# Nanobody design against the putative phosphinothricin acetyltransferase YwnH

## The starting design and its footprint

Starting nanobody (VHH): QVQLQESGGGLVQPGGSLRLSCAASGRIDDNYVMSWFRQAPGKEREFVATAGWDPDRTFYADSVQGRFTVSRDNAKNTVYLQMNSLKPEDTAVYYCAIYQGYRIFGSYRYWGQGTQVTVSS

Target, YwnH: MTLRLAEHRDLEAVVAIYNSTIASRMVTADTEPVTPEDRMEWFSGHTESRPLYVAEDENGNVAAWISFETFYGRPAYNKTAEVSIYIDEACRGKGVGSYLLQEALRIAPNLGIRSLMAFIFGHNKPSLKLFEKHGFAEWGLFPGIAEMDGKRYDLKILGRELS

The predicted pose of the binder on its target:
């Protein structure tokens, strides 16, 4: 896979990949598909310091994305960012997650990030294991704050220092 | 406490051009997004364009694609809307707005007062 900065033409693929993760109830709190229009401002709000990357497979198709998000929006947190990794369901289980997380860890210091965080459902054991394998530790837990299909789920905050 | 001021509206013949400006003042966080909307009389306000940090990350409504161009002057916190090949259907009050959000949550929190664009023979 090859990373590049996301461009306008990638918005539909980014949304399609995101929507592919909804049915599992493992990845996102959205329970209904979103549209490109729903994410246009979120897309446009990424900058050089908090970029959105897409990952292309060997055929040039967008198969995954990595977002770096500003944490909380206060100047005191300027060296802290949230990372999110989304992979098309057809590409999962082939070491893609580990590759993308390694790339995120390589990129983040060059963006001035000292602390990198990921918000992961407590029942998403594969993602928790992936991040822990790459040096992330549990920095927080929000018990039962997500409700989907009448069930409550924990939200974990995994974090890692990059210095 | 962001204030937005649009300028550059006016009367123009079909096929003509106008350039709108939107200047933002006050405390502005680095994570804001500036967008253009318009509202014709008796119609709902509609999206025109969202300015990304460069042209490859900027979006346009289908009705204006290829005719309108957004640009930014970040040093002046100003966004421009270059409107070419204007049509009577482009007649509206044009508003700029700032979308502010955290993660995926956000809304257009600050709006300008608008500038009138009239395309008429």
């Amino acid at each position: 896979m090859t990373l590049r900065l996301a461009e306008h033409r990638d918005l539909e693929a980014v949304v399609a990949i995101y929507n592919s993760t909804i049915a599992s109830r493992m990845v996102t709190a959205d329970t209904e598909p979103v549209t490109p229009e729903d994410r246009m401002e979120w897309f446009s709000g990424h900058t050089e310091s908090r970029p959105l990357y897409v990952a292309e497979d060997e055929n040039g198709n967008v198969a995954a994305w990595i977002s770096f998000e500003t944490f909380y929006g206060r100047p005191a947190y300027n060296k802290t960012a949230e990372v999110s990794i989304y992979i098309d369901e057809a590409c999962r289980g082939k070491g893609v997650g580990s590759y993308l997380l390694q790339e995120a860890l390589r990129i983040a210091p060059n963006l001035g990030i000292r602390s990198l965080m990921a918000f992961i459902f407590g029942h998403n054991k594969p993602s928790l294991k992936l991040f822990e394998k790459h040096g992330f530790a549990e920095w927080g837990l929000f018990p039962g704050i997500a409700e989907m299909d009448g069930k409550r789920y924990d939200l974990k905050i995994l974090g890692r220092e990059l210095s | 406490q962001v204030q937005l001021q649009e300028s550059g509206g006016g009367l123009v013949q079909p096929g003509g051009s106008l350039r709108l400006s939107c200047a933002a003042s006050g405390r502005i966080d680095d994570n804001y997004v500036m967008s253009w909307f318009r509202q014709a009389p008796g119609k709902e306000r509609e999206f025109v364009a969202t300015a990304g940090w460069d042209p490859d990350r900027t979006f346009y409504a289908d009705s204006v694609q290829g005719r309108f161009t957004v640009s930014r002057d970040n040093a002046k916190n100003t966004v421009y809307l270059q409107m070419n090949s204007l049509k009577p259907e482009d007649t509206a009050v044009y508003y700029c707005a700032i979308y502010q959000g955290y993660r995926i949550f956000g809304s257009y929190r600050y709006w300008g007062q608008g500038t009138q664009v009239t395309v008429s023979s």

Residues are numbered sequentially along each chain, not by an antibody scheme. All structures and binding changes here are computed predictions, not laboratory measurements.

The nanobody sits across the target's Met40–Gly45 helix. Its Phe47 and Phe59 cover target Met40, while its Tyr99 and Tyr108 meet target Glu41. In CDR2, Trp53 lies against the target loop after the helix. In CDR3, Arg103 forms a salt bridge with Glu82 on a target strand.

Substitutions always refer to the nanobody. Each mutant is built on, and compared with, the working design, the best one so far.

## CDR2 and the CDR3 tip

Y32S+P55G+Y99A+R103G is predicted to bind far more weakly, and has no reliable pose. Tyr32 and Pro55 have no steady contacts to lose, but Tyr99's packing against target Glu41 and Arg103's salt bridge both depend on side chains that are removed. New glycines may also loosen the loops.

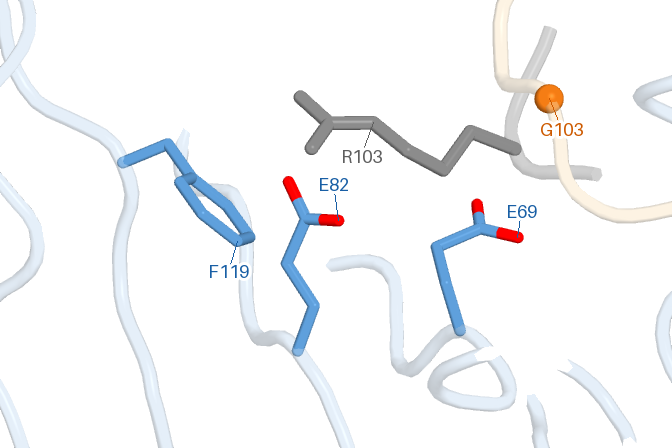
R103G near target Glu69, Glu82 and Phe119, with the old side chain gray, the new one orange and target residues blue. The close-ups each come from a single predicted structure, whose polar contacts are dashed; the discussion ignores those that don't recur across predictions.

With W53K+D54L+T58V+I104S, predicted binding is improved. The pose shifts: Lys53 gives up the tryptophan's hydrogen bond to the target His46 backbone, but it and Leu54 both rest against target Thr47. Val58 makes a backbone hydrogen bond to target His8. Where Ile104 lay against target Arg39 and Trp42, Ser104 hydrogen-bonds to target Glu82 and touches Phe119. Elsewhere, binder Ser35 gains a hydrogen bond to target Glu41, and binder Asp56 escapes the like charge of target Glu7. No single substitution can be credited, and all four enter the working design.

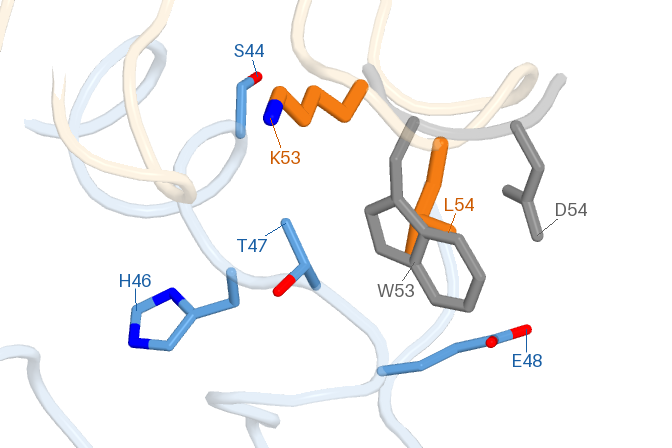
W53K+D54L beside target Ser44, His46, Thr47 and Glu48.

## The helix face and neighboring strands

D30G+S35R+Y99R is strongly disfavored by the calculation, which finds no dependable pose. Asp30 only grazes the target, but Ser35 bonds to target Glu41 and Tyr99 lies against target Glu41 and Trp42. Arginine complements glutamate in charge, yet may be too long for these positions.

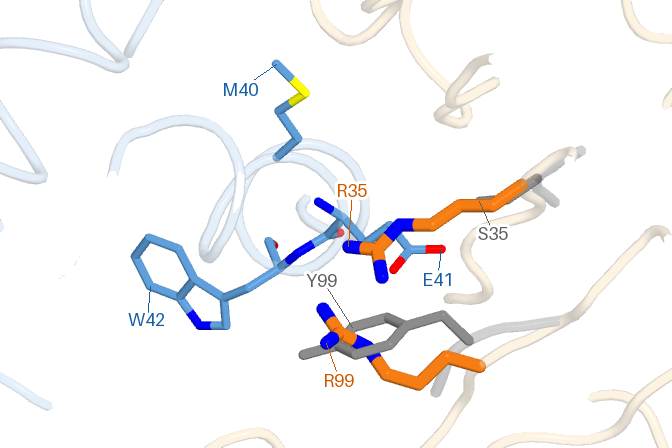
S35R+Y99R laid onto the earlier pose, near target Met40, Glu41 and Trp42.

For G52T+F59L+R103W+F105I, the modelled interface deteriorates sharply, leaving placement uncertain. Phe59 covers target His8, Leu11, Met40 and Phe43, a patch leucine may fill less well. Tryptophan is unlikely to reproduce Arg103's hydrogen bonds to target Ser84 and Tyr86. The mutant also removes Phe105's ring and adds bulk at Gly52, close to the helix.

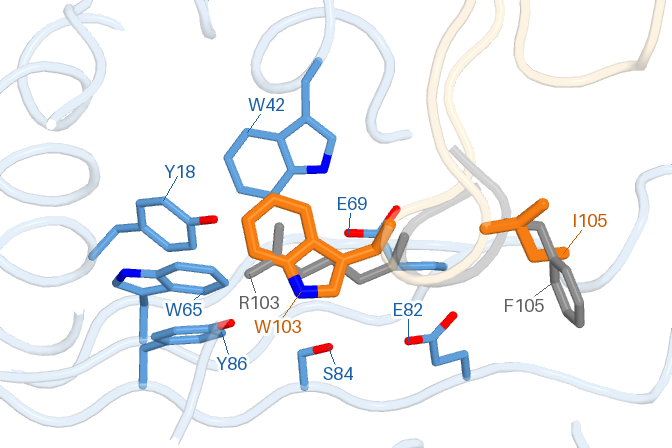
R103W+F105I with target residues including Glu69, Glu82, Ser84 and Tyr86.

Y32N+F105G is expected to be a stronger binder. Position 32 has no steady contact before or after, and Gly105 abandons the phenylalanine's contacts with target Phe71 and Phe119. Meanwhile binder Thr50 reaches target Met40 and binder Arg103 regains its salt bridge, although the side-chain hydrogen bonds of binder Ser35 and Ser104 lapse. The benefit may be indirect, through loop shape. Both substitutions are kept.

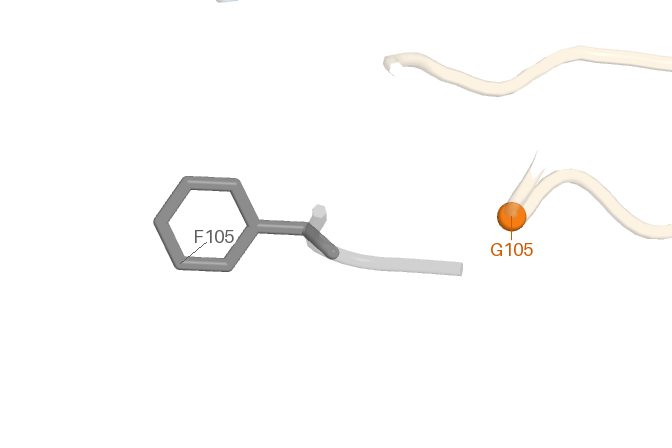
F105G with the old binder laid onto the new pose, and no target residue close enough to draw.

V33A+R103G+G106S is predicted to bind more tightly. Ala33 keeps valine's contacts with target Glu41 and Ser44, Gly103 gives up the salt bridge, and Ser106, like the glycine before it, makes no steady contact. Smaller side chains may let CDR1 settle closer: Asp30 now bonds to target Thr47, Asn31 meets target Arg50, and Ser35 recovers its bond to target Glu41, while binder Tyr108 loses contact with that glutamate. R103G also appears in the first mutant, so its effect may depend on its companions. This becomes the working design.

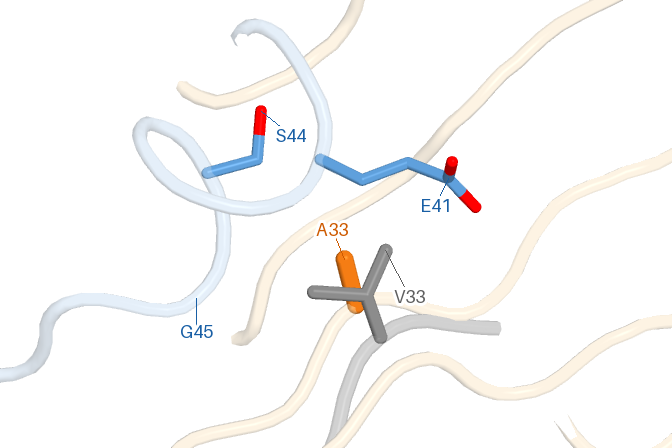
V33A facing target Glu41, Ser44 and Gly45.

## CDR3 and the region around target Glu41

Y99P+Y102F reduces predicted binding. Pro99 keeps the contact with target Glu41 but loses Trp42. Phe102 lies against both, whereas Tyr102 only skimmed target Thr70. This apparently fails to compensate, perhaps because binder Asp30 also loses its hydrogen bonds to target Thr47 and Ser49.

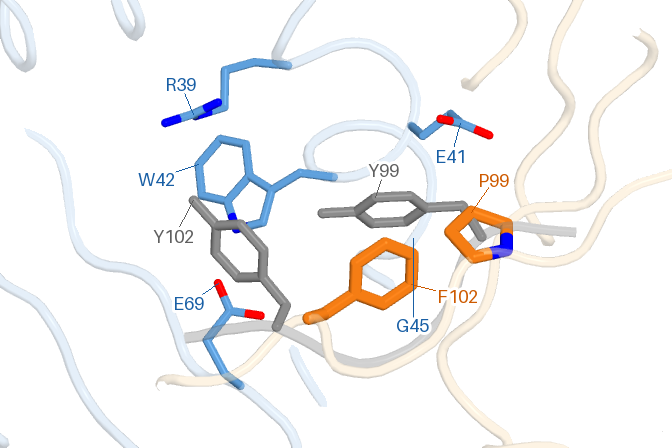
Y99P+Y102F near target Arg39, Glu41, Trp42 and Gly45.

S35E+Y102R+G103R is expected to be a much weaker binder. It adopts a different pose, in which Arg102 pairs with target Asp88 and Glu35 and Arg103 make only glancing contacts. Tyr102 and Gly103 had little contact to lose, but Ser35 bonded to target Glu41. A glutamate there would face a like charge, which may drive the move.

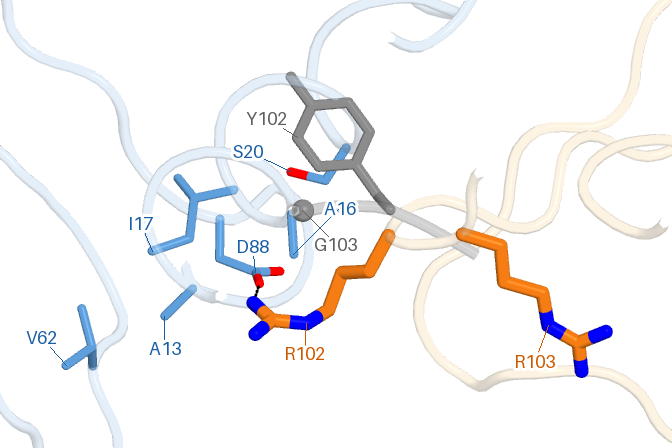
Y102R+G103R with the old binder laid onto the new pose, near target Ala16, Ser20 and Asp88.

With R27K+A33S+G52S+G105L, the modelled interface deteriorates. Lys27 avoids the arginine's unfavorable approach to target Arg74, Ser33 and Ser52 add hydrogen bonds to the target helix backbone, and Leu105 reaches target Phe71 and Phe119. However, binder Thr50 loses target Met40 and binder Asp56 loses target His8. The added bulk may disturb how CDR2 sits.

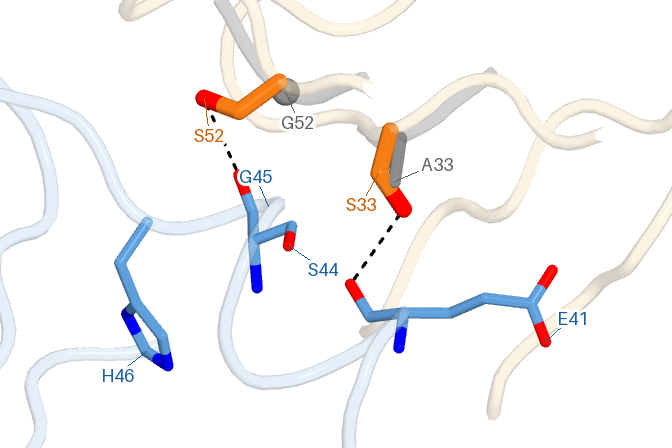
A33S+G52S along target Glu41, Ser44, Gly45 and His46.

Predicted binding is greatly reduced for D30N+S35R+R109Y, and no convincing pose emerges. All three replaced residues make polar contacts: Asp30 with target Thr47 and Ser49, Ser35 with target Glu41, and Arg109 with that same glutamate through a salt bridge. S35R again accompanies a large loss, consistent with limited room there.

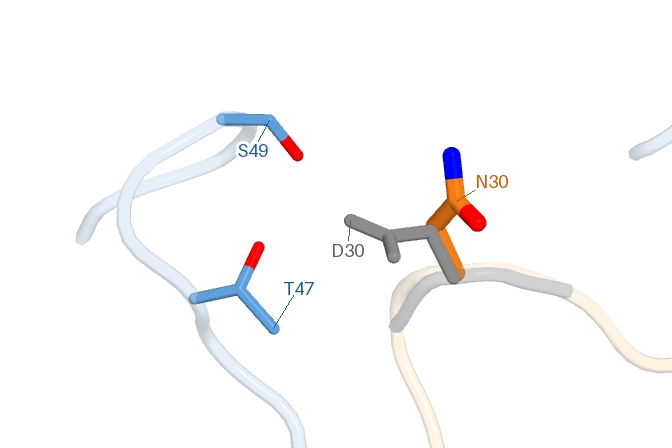
D30N laid onto the earlier pose, beside target Thr47 and Ser49.

G103H+R109Y is predicted to bind more weakly. Like glycine, His103 only brushes target Glu82. Tyr109 still hydrogen-bonds to target Glu41 but cannot pair with its charge, a plausible cost. Binder Thr50 and Ser104 also lose their contacts with target Met40 and Phe119, respectively.

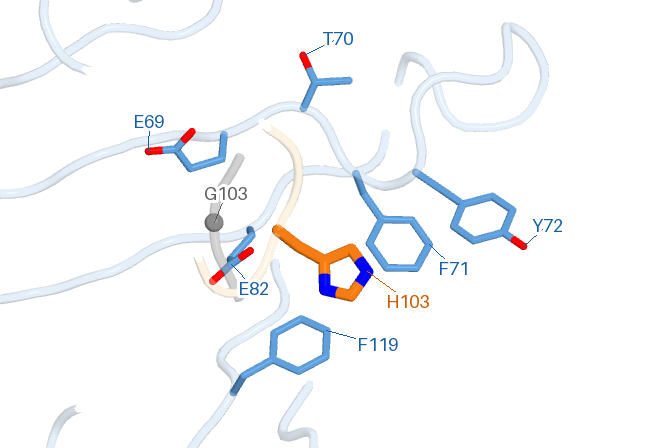
G103H near target Glu69, Glu82 and Phe119.

## CDR1 and CDR2 along the helix and flanking loops

The calculation heavily disfavors G52N+K53Y+Y99F+S104G and cannot place it reliably. Gly104 lacks the hydroxyl that bonds to target Glu82, while Asn52 and Tyr53 add bulk near target Ser44 and Thr47. Phe99 retains the ring that lay against target Glu41 and Trp42, but its own effect cannot be separated.

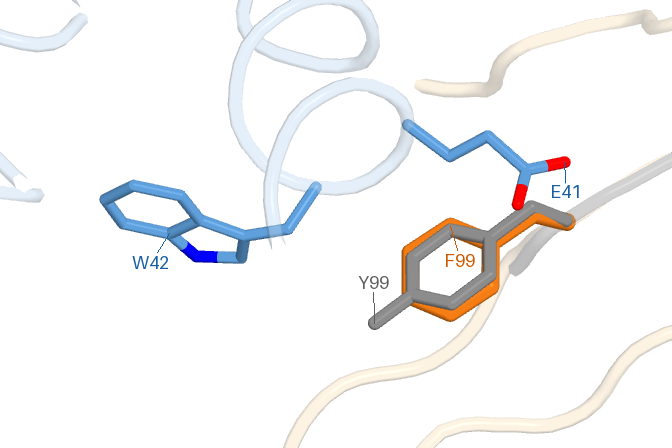
Y99F laid onto the earlier pose, beside target Glu41 and Trp42.

N31S+L54E+V58N is expected to be a weaker binder. Ser31 only grazes target Arg50, against which Asn31 rested. Glu54 trades leucine's contact with target Thr47 for a probably repulsive position near target Glu48. Asn58 preserves the backbone bond to target His8, but binder Lys53 and Asp56 lose their holds on target Thr47 and His8, respectively.

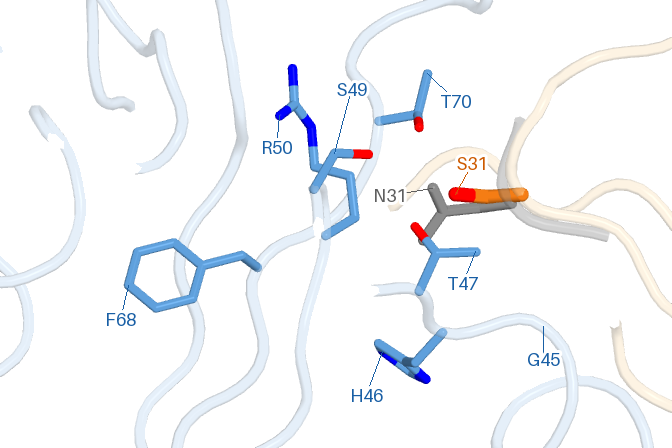
N31S near target Gly45, Thr47, Arg50 and Thr70.

A33F+R109I leaves predicted binding far weaker, with no trustworthy pose. Ala33 sits directly against target Glu41 and Ser44, where a phenyl ring probably does not fit. Isoleucine also cannot replace Arg109's salt bridge to target Glu41.

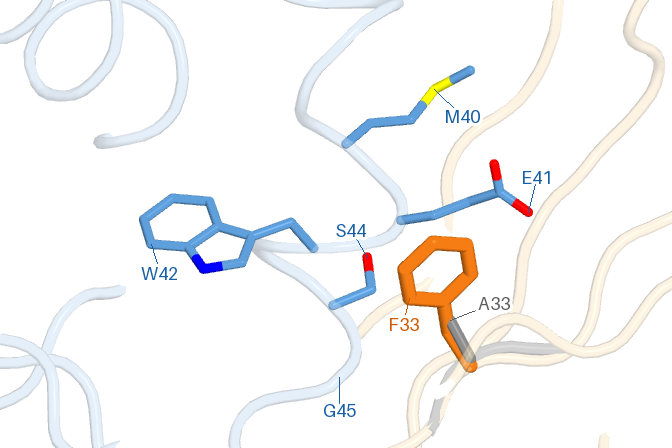
A33F laid onto the earlier pose, facing target Glu41, Ser44 and Gly45.

For N32Q+R57H, predicted binding is essentially unchanged. Gln32 keeps the asparagine's backbone hydrogen bond with target Gly45. His57 exchanges arginine's bond to the target Ala6 backbone for bonds to the backbone of target Phe43, Ser44 and His46. Gains and losses appear to balance, and neither substitution is kept.

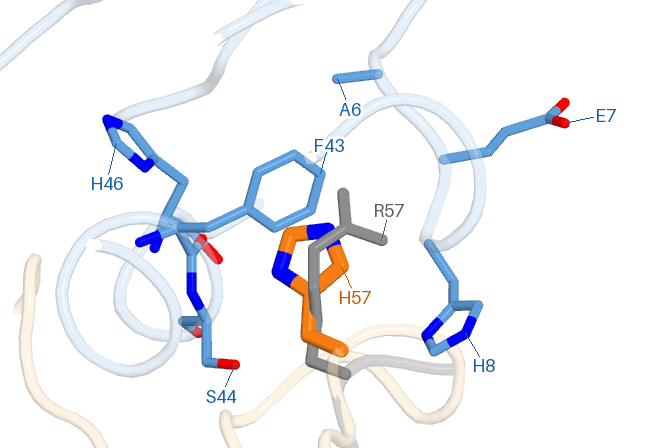
R57H near target Ala6, Phe43, Ser44 and His46.

R27N+T50E+R57S+R109K is predicted to bind much more weakly, and its pose is unresolved. Asn27 removes a like charge near target Arg74, but Glu50 puts an acid where threonine touched hydrophobic target Met40. Ser57 is probably too short to reach target Ala6, and Lys109, though positive, may not reproduce arginine's pairing with target Glu41.

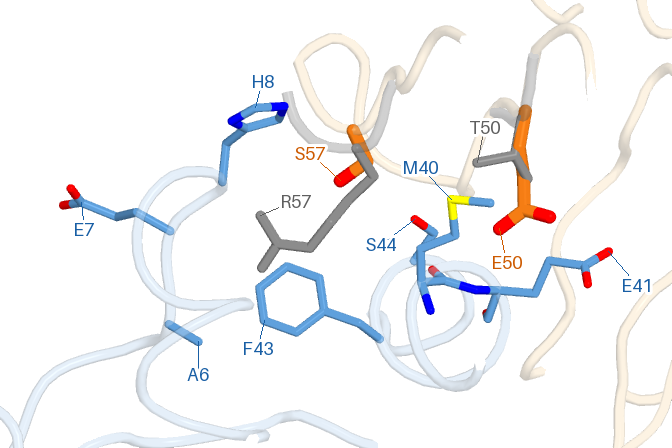
T50E+R57S laid onto the earlier pose, near target Ala6, Met40, Glu41 and Phe43.

## The whole interface

The best design overall carries Y32N+V33A+W53K+D54L+T58V+R103G+I104S+F105G+G106S. It is predicted to bind far more tightly than the starting nanobody, with a confidently modelled interface.

Final sequence: QVQLQESGGGLVQPGGSLRLSCAASGRIDDNNAMSWFRQAPGKEREFVATAGKLPDRVFYADSVQGRFTVSRDNAKNTVYLQMNSLKPEDTAVYYCAIYQGYGSGSSYRYWGQGTQVTVSS

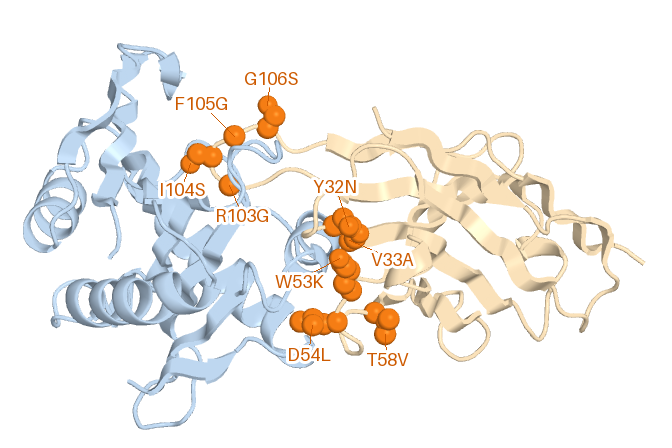
The final complex, with the target pale blue, the binder pale orange and side chains that differ from the start as orange spheres.

Because substitutions are tested in groups, preferences at single positions are inferences. The predictions favor a close fit to the target helix, with small residues at binder positions 33, 35 and 52. Target Glu41 is best served by binder Ser35, aromatic Tyr99 and positively charged Arg109, and the patch around target Met40 by binder Phe47, Thr50 and Phe59.

At the edges, the predictions favor binder Asp30 bonding to target Thr47 and Ser49, with binder Lys53 and Leu54 against that threonine. Binder Asp56 and Val58 hold target His8, and position 57 accepts arginine or histidine bonding to the target backbone. In CDR3, small, polar Ser104 suits target Glu82, with a glycine on either side.

The changes to avoid, by these predictions, are added bulk against the helix, acids at binder positions 35, 50 and 54, and loss of Tyr99 or Arg109. New contacts do not appear to pay when they come at the expense of those with target His8, Met40 or Thr47.